The target is an EcoEI R protein C-terminal domain-containing protein from Oscillospiraceae, possibly just one domain of it.

Target sequence (its residues carry no prefix): MNAAKAAFSKYLNDVNLDSRQIYFVNQIVEYIVQNGMMKDLSVLQEPPFTDRGSIVEVFTDLSVWMGIRKVIEQVNANAVAA

Starting antibody Fv (heavy chain HC and light chain LC, each numbered sequentially): VH: DVQLQESGPSLVKPSQTLSLTCSVTGDSITRGFWSWIRKFPGNRLEYMGYVDYDGDTYYNPSLKSRISITRDTSKNQYYLDLNSVTTEDTATYYCANLSRDYWGQGTLVTVSA VL: DIVLTQSPATLSVTPGNSVSLSCRASQSVSYFLHWYQQKSHESPRLLIKAASVLVSGIPSRFSGSGSGTDFTLSINSVETEDFGMYFCQQGLSNPLTFGGGTKLEIK

Co-folded model of the target and the binder:
Amino acid sequence: MNAAKAAFSKYLNDVNLDSRQIYFVNQIVEYIVQNGMMKDLSVLQEPPFTDRGSIVEVFTDLSVWMGIRKVIEQVNANAVAA
Amino acid sequence: DVQLQESGPSLVKPSQTLSLTCSVTGDSITRGFWSWIRKFPGNRLEYMGYVDYDGDTYYNPSLKSRISITRDTSKNQYYLDLNSVTTEDTATYYCANLSRDYWGQGTLVTVSA
Amino acid sequence: DIVLTQSPATLSVTPGNSVSLSCRASQSVSYFLHWYQQKSHESPRLLIKAASVLVSGIPSRFSGSGSGTDFTLSINSVETEDFGMYFCQQGLSNPLTFGGGTKLEIK
Repeated sequence: MNAAKAAFSKYLNDVNLDSRQIYFVNQIVEYIVQNGMMKDLSVLQEPPFTDRGSIVEVFTDLSVWMGIRKVIEQVNANAVAA
Repeated sequence: DVQLQESGPSLVKPSQTLSLTCSVTGDSITRGFWSWIRKFPGNRLEYMGYVDYDGDTYYNPSLKSRISITRDTSKNQYYLDLNSVTTEDTATYYCANLSRDYWGQGTLVTVSA
Repeated sequence: DIVLTQSPATLSVTPGNSVSLSCRASQSVSYFLHWYQQKSHESPRLLIKAASVLVSGIPSRFSGSGSGTDFTLSINSVETEDFGMYFCQQGLSNPLTFGGGTKLEIK
């Protein structure tokens, strides 16, 4: 079951991200698949989230992060309810 | 050229509902995140919550479900309702889109008997 | 809630001198730390986004640095129009929070 993949796939279709932003989103999905959720956002300062440059370079449009955070929160809430 | 403007009463009595309107011109509230932020006497800023592009909301837990943020996309306006106010709710209220650095001019609301 | 502690509370400076303002977070905010300026009777204005990215139209004498919990806003050769309040704001997690502010005033 890929509930996280489905939620972020919908988000990726709704917004126009560049390849570095897509890579970053895919690392979030992988983390959630392996860990069930992503409650501690400080993990974003560690590999693999830093592998293709600083997070700063990935998110020049701050609304992109707000959208990603919203999807993370939705996925976390669904994991708890399950 | 984007402009946000707060409107509503400047004086509200304790226990009443504080209701404000943010009128947005030059951009559509169907995109992004549209927030309310207040600044207390003494320069403390508090993030109150948002309504977003899907009509979803977030509210700061500190407001204990007293807050409601709604929108009317046909008027390109969004609204703040804060119930059961006390003198501690006296502040300058801003509407804002933080990611675009859009801010209204702010409106002082005084809660006083 | 993530608490942002700004220091000093007030900073008196003679125009032409340089200053640094500190913002410390109670837990890591990664690079999601933003700096605002607010002058009397004005709305806040974003200066620095994502710790170090200068906003278009902001003078290059402003710069930001840091990540995680310790952040600095620097103003090289302060000008008279720079006096006012400075706030840091974390954008990592809800609720978004602001620091208590640093007042920059003429010495």

Nothing here was measured in a lab: every structure and outcome is a computed prediction.

The first candidate makes the mutations HC Arg100Asn and LC Ala50Asn. HC Arg100 has no lasting target contact, and LC Ala50, in CDR-L2, rests on Val56. Is binding stronger or weaker?

Prediction: Stronger, so this candidate becomes the parent. LC Asn50 hydrogen-bonds to the Phe59 backbone, while HC Asn100 still makes no lasting contact. The new bond may help, but neither mutation is tested alone.

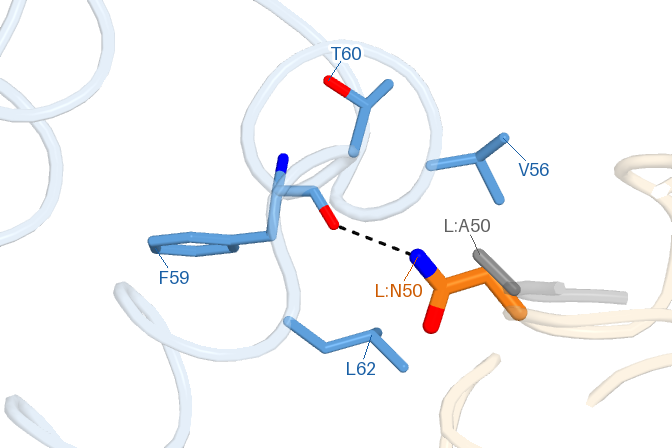
LC Ala50Asn near Val56, Phe59 and Thr60, with the old side chain gray, the new one orange and target residues blue. Throughout, dashed lines are the polar contacts of just the one model drawn; the text goes by what most predictions agree on, which may be fewer bonds.

Next come HC Phe33Arg, HC Tyr50Leu and HC Asp56Asn. HC Phe33, in CDR-H1, lies against Met66, Gly67 and Lys70. In CDR-H2, HC Tyr50 grazes Lys70, and HC Asp56 salt-bridges to it and hydrogen-bonds to Gln74. Is this a poorer binder than the parent?

Prediction: Yes, much poorer; the parent stays. No reliable pose emerges. Removing a negative charge and adding a positive one beside Lys70 is a plausible cause.

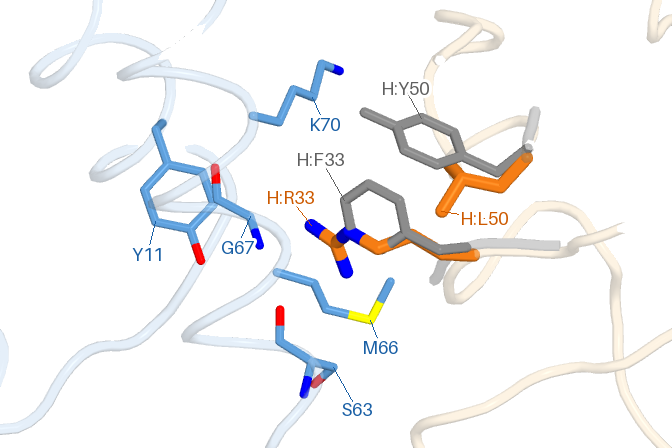
HC Phe33Arg and HC Tyr50Leu, overlaid on the parent's pose near Met66, Gly67 and Lys70.

Consider LC Asn50Ala, LC Gly91Ser and LC Leu92Met. LC Asn50 bonds to the Phe59 backbone. In CDR-L3, the LC Gly91 backbone hydrogen-bonds to Trp65 and Arg69, and LC Leu92 sits against Leu41 and Trp65. Should we expect binding to be kept, gained or lost?

Prediction: Gained, and all three carry forward. LC Ala50 only brushes Val56, so the asparagine's bond appears dispensable. LC Ser91 keeps its backbone bonds. LC Met92 touches Leu41 and adds a backbone hydrogen bond to Arg69; its flexible side chain may let the loop settle better.

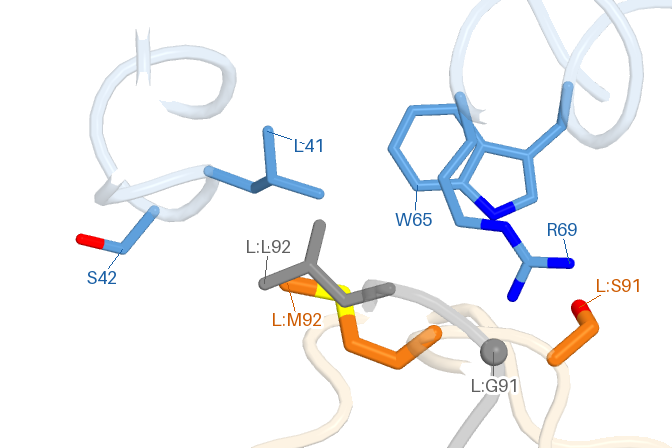
LC Leu92Met and LC Gly91Ser beside Leu41, Trp65 and Arg69.

HC Asn100, in CDR-H3, has no lasting contact, and LC Phe32, in CDR-L1, nestles against Ile55, Phe59 and Trp65. Are HC Asn100Gly and LC Phe32Gln a good or bad idea for binding?

Prediction: Good; affinity rises, giving a new parent. HC Gly100 makes no lasting contact either. LC Gln32 still lies against Phe59 and Trp65 and hydrogen-bonds to the Phe59 backbone, suggesting that this aromatic patch can accommodate a polar amide.

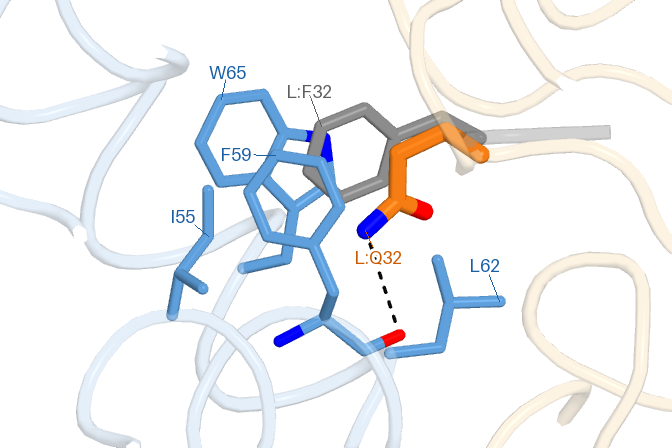
LC Phe32Gln among Ile55, Phe59 and Trp65.

HC Arg31 has no persistent target contact, while LC Ser30 hydrogen-bonds to Gln45 and touches Phe59. Which word fits binding after HC Arg31Ser and LC Ser30Gly, stronger or weaker?

Prediction: Neither; it is about equal, and the parent stays. HC Ser31 gains no contact, and LC Gly30 only skims Gln45. LC Tyr31 picks up Gln45 and Val56, perhaps compensating.

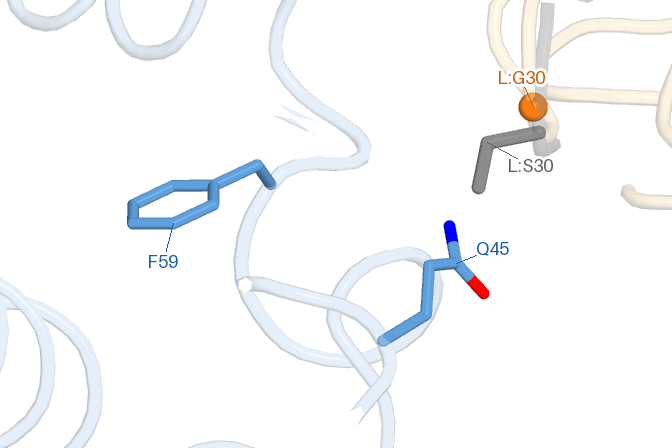
LC Ser30Gly next to Gln45 and Phe59.

HC Phe33 covers Ser63, Met66 and Gly67, and LC Ser91 bonds through its backbone to Trp65 and Arg69. Do HC Phe33Tyr and LC Ser91Gln make a poorer binder?

Prediction: Yes, far poorer, and both are dropped. Yet those contacts survive, and HC Tyr33 adds hydrogen bonds to the Met66 and Gly67 backbone. The contacts do not explain the result, though the larger side chains may crowd the interface.

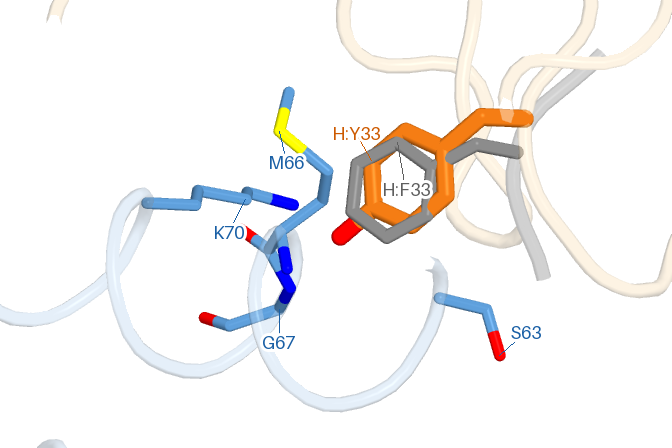
HC Phe33Tyr against Ser63, Met66 and Gly67.

Now take HC Tyr53Val, HC Asp56Glu, LC Tyr31Leu and LC Leu96Ile. HC Tyr53, in CDR-H2, spans Tyr11, Asp14, Val15 and Lys70, and HC Asp56 pairs with Lys70. LC Tyr31 leans on Phe59, and LC Leu96 grazes Met66 and Arg69. Is the candidate expected to keep, gain or lose binding?

Prediction: It loses a great deal and is discarded. HC Glu56 keeps the salt bridge, LC Leu31 keeps Phe59, and LC Ile96 grazes Met66. HC Val53 holds none of the ring's contacts, making its short reach the leading suspect.

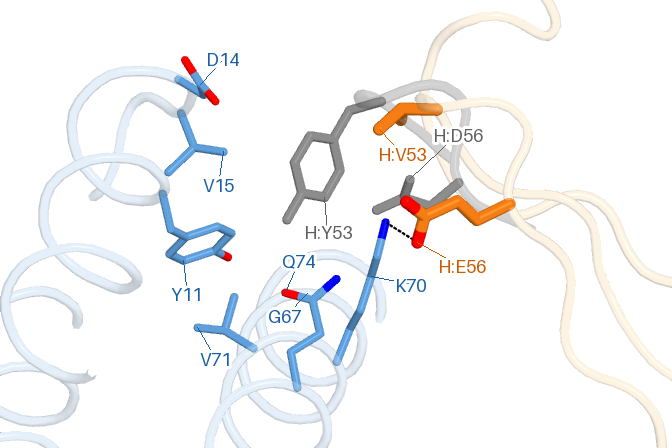
HC Tyr53Val and HC Asp56Glu near Tyr11, Asp14, Val15 and Lys70.

Another candidate combines HC Tyr53Trp, LC Ser30Gly, LC Lys49Ser and LC Asn94Asp. HC Tyr53 spans the Tyr11 patch, and LC Ser30 bonds to Gln45. Framework residue LC Lys49 brushes Thr60, and LC Asn94, in CDR-L3, hydrogen-bonds to Arg69. Good idea or bad?

Prediction: Good; binding improves, and this becomes the parent. HC Trp53 covers Tyr11, Val15, Gly67 and Lys70, and LC Asp94 forms a salt bridge with Arg69. LC Ser49 settles against Thr60, while LC Gly30 skims Gln45. The broader ring and the charge pair are plausible contributors, though neither is isolated.

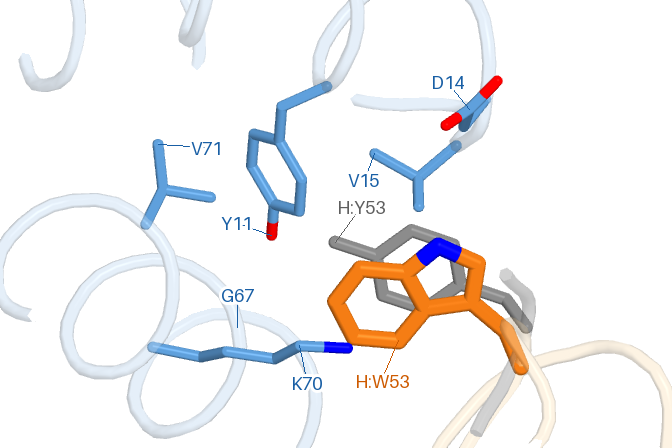
HC Tyr53Trp among Tyr11, Val15, Gly67 and Lys70.

HC Gly32 just reaches Ser63, and LC Ala50 now fits against Phe59 and Thr60. With HC Gly32Ala and LC Ala50Asp, is binding stronger or weaker?

Prediction: Much weaker, with no dependable pose, so the parent stands. Neutral alanine and asparagine have both been accepted at LC position 50, so a charge beside Phe59 may be costly. CDR-H1 may also need its glycine's flexibility.

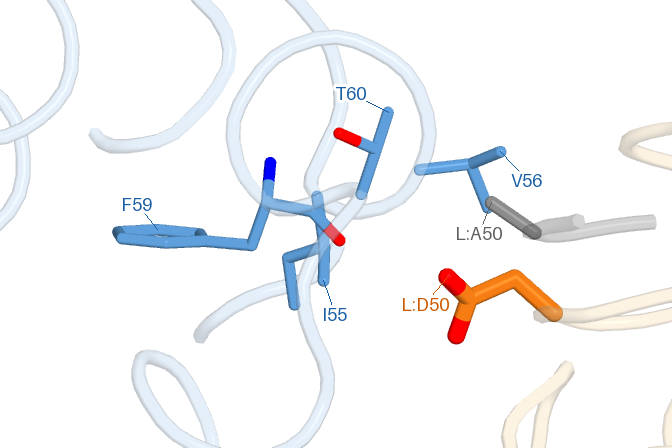
LC Ala50Asp beside Val56, Phe59 and Thr60.

Try HC Phe33Leu, HC Ser99Asn, LC Val53Pro and LC Asp94Phe. HC Phe33 covers Ser63, Met66 and Gly67. HC Ser99, in CDR-H3, hydrogen-bonds to Asp61 and touches Leu62 and Ser63. LC Val53 meets Thr60, and LC Asp94 pairs with Arg69. Is the result a poorer binder?

Prediction: Yes, by a wide margin, and it is set aside. Its placement is uncertain. A flat ring and a charge pair disappear together, and proline may distort CDR-L2, so blame cannot be assigned.

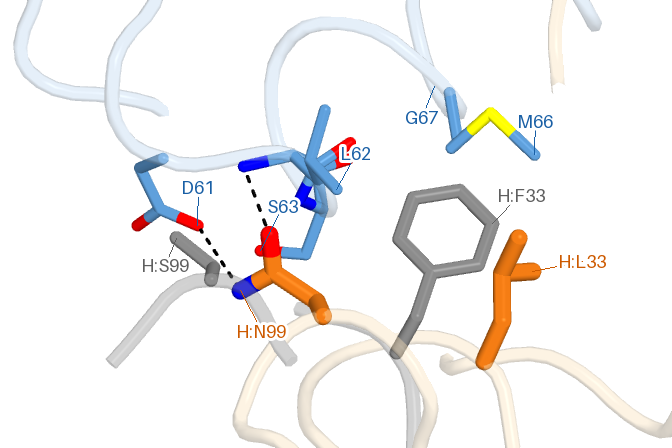
HC Ser99Asn and HC Phe33Leu near Asp61, Leu62, Ser63 and Met66.

HC Asp54 and HC Asp56 both salt-bridge to Lys70, and HC Asp54 also sits near the like-charged Asp14. Would HC Asp54Leu with HC Asp56Asn keep, gain or lose binding?

Prediction: It loses heavily; the parent is retained. HC Leu54 grazes Asp14, HC Asn56 has no lasting contact, and even HC Asp52 loses its bridge to Lys70. Attraction to that lysine seems to outweigh any repulsion from Asp14.

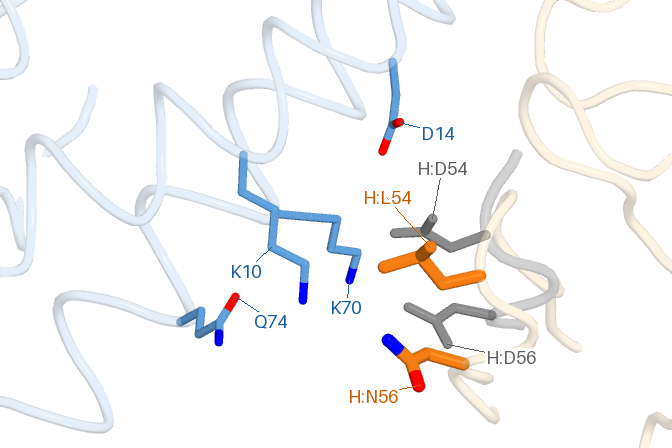
HC Asp54Leu and HC Asp56Asn near Lys10, Asp14 and Lys70.

HC Phe33 lies on the Met66 helix, while LC Met92 reaches Leu41, Ser42 and Gln45 and bonds through its backbone to Arg69. Are HC Phe33Tyr and LC Met92Ile good or bad for binding?

Prediction: Very bad, and neither is kept. No trustworthy pose is found. Tyrosine at HC position 33 now features in two steep declines, hinting that its hydroxyl fits poorly, though isoleucine's branch near the backbone could also disturb CDR-L3.

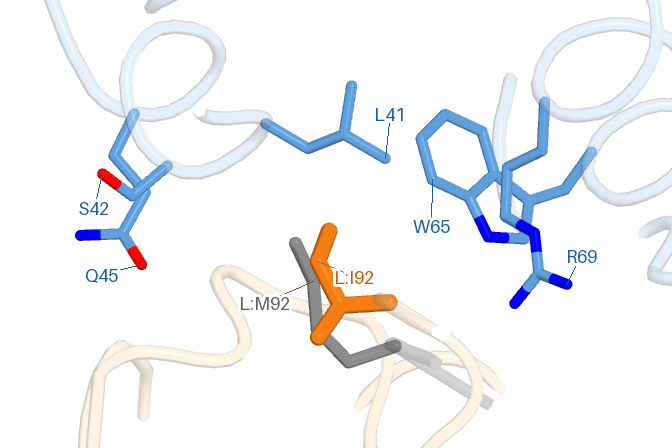
LC Met92Ile beside Leu41, Ser42, Gln45 and Arg69.

Next are HC Asp52Gln, HC Ser99Leu, LC Tyr31Arg and LC Val53Ile. HC Asp52 pairs with Lys70, HC Ser99 bonds to Asp61, and LC Val53 meets Thr60. LC Tyr31 rests on Ile55 and Phe59, with a backbone bond to Gln45. Stronger or weaker?

Prediction: Far weaker, leaving the parent in place. The pose is too uncertain to read, but glutamine lacks the charge to pair with Lys70, and leucine's side chain cannot hydrogen-bond to Asp61.

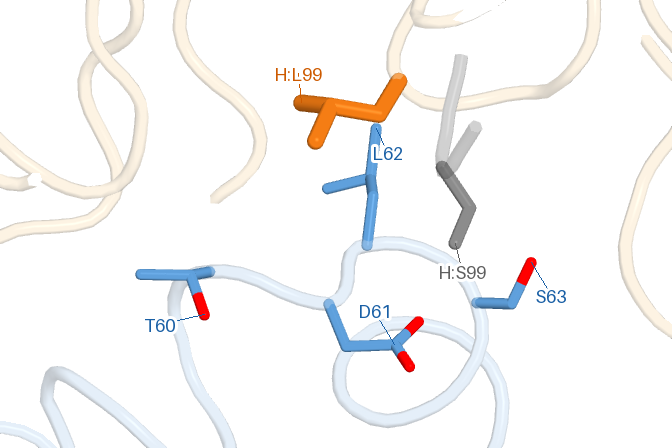
HC Ser99Leu, overlaid on the parent's pose near Asp61, Leu62 and Ser63.

Consider HC Trp53Tyr, LC Tyr31Arg, LC Ser49Lys and LC Asp94Ala. HC Trp53 covers the Tyr11 patch, LC Tyr31 rests on Ile55 and Phe59, LC Ser49 touches Thr60, and LC Asp94 pairs with Arg69. Does this candidate bind more poorly?

Prediction: Yes, much more poorly, so it goes no further. HC Tyr53 holds only Tyr11 and Lys70, LC Arg31 shifts to Val56, and LC Ala94 loses Arg69; LC Lys49 still touches Thr60. Reduced aromatic packing and the missing salt bridge probably contribute.

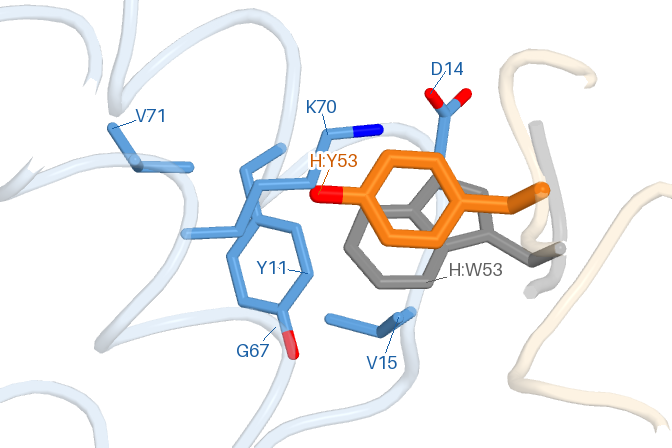
HC Trp53Tyr near Tyr11, Val15, Gly67 and Lys70.

In CDR-H3, HC Asn97 brushes Ser63, and HC Ser99 engages Asp61, Leu62 and Ser63. With HC Asn97Gly and HC Ser99Thr, do you expect binding to be kept, gained or lost?

Prediction: Lost, by a large margin; the parent remains. HC Gly97 has no lasting contact, and HC Thr99 only grazes Ser63. The extra methyl may not fit, or the glycine may loosen the loop.

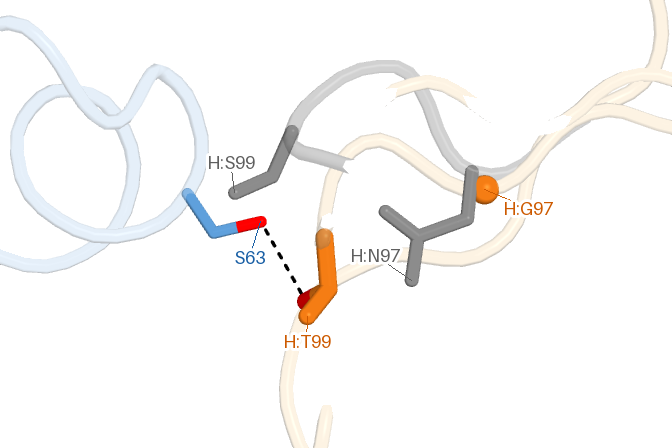
HC Ser99Thr and HC Asn97Gly near Ser63, with the parent overlaid on the candidate's pose.

HC Gly32 skims Ser63, HC Asp56 pairs with Lys70, and HC Leu98 lies against Leu62. Are HC Gly32Asp, HC Asp56Thr and HC Leu98Gln a good or bad idea?

Prediction: Bad; binding drops sharply, and the parent is kept. HC Asp32 gains a hydrogen bond to Ser63 and HC Gln98 still meets Leu62, but HC Thr56 only brushes Lys70, and HC Ser99 loses Asp61 and Leu62. These losses probably outweigh the new bond.

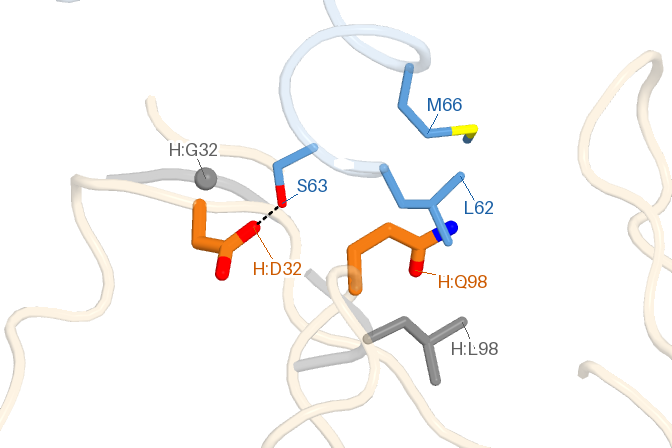
HC Leu98Gln and HC Gly32Asp near Leu62, Ser63 and Met66, with the parent overlaid on the candidate's pose.

The best design is the eighth candidate, predicted to bind far better than the start, with a confidently modelled interface. It carries HC Tyr53Trp, HC Arg100Gly, LC Ser30Gly, LC Phe32Gln, LC Lys49Ser, LC Gly91Ser, LC Leu92Met and LC Asn94Asp.

Final sequence: VH: DVQLQESGPSLVKPSQTLSLTCSVTGDSITRGFWSWIRKFPGNRLEYMGYVDWDGDTYYNPSLKSRISITRDTSKNQYYLDLNSVTTEDTATYYCANLSGDYWGQGTLVTVSA VL: DIVLTQSPATLSVTPGNSVSLSCRASQSVGYQLHWYQQKSHESPRLLISAASVLVSGIPSRFSGSGSGTDFTLSINSVETEDFGMYFCQQSMSDPLTFGGGTKLEIK

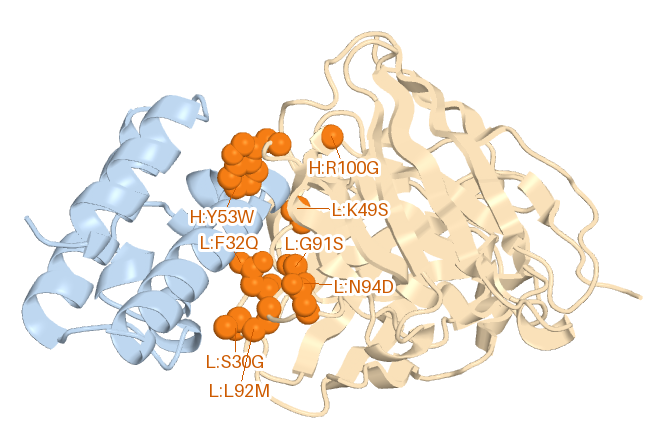
The whole final complex, with the target pale blue, the binder pale orange and side chains that differ from the start as orange spheres.

Because mutations came in groups, the preferences at single positions are inferences. The predictions favor negative charge facing the target's basic residues: HC Asp52, HC Asp54 and HC Asp56 around Lys70, and LC Asp94 opposite Arg69. They favor rings on the exposed helix surfaces, with HC Trp53 at Tyr11 and Val15, HC Phe33 at Met66 and Gly67, and LC Tyr31 at Ile55 and Phe59. Flexible LC Met92 suits Leu41, and LC Gln32 suits Trp65. Small residues fit along the stretch from Phe59 to Ser63, notably LC Ala50 and HC Ser99, whose hydroxyl reaches Asp61.

The predictions argue against neutralizing the aspartates, shrinking those rings, adding charge beside Phe59, or enlarging HC Gly32, HC Phe33, HC Ser99 or LC Ser91, even when doing so offers an extra hydrogen bond.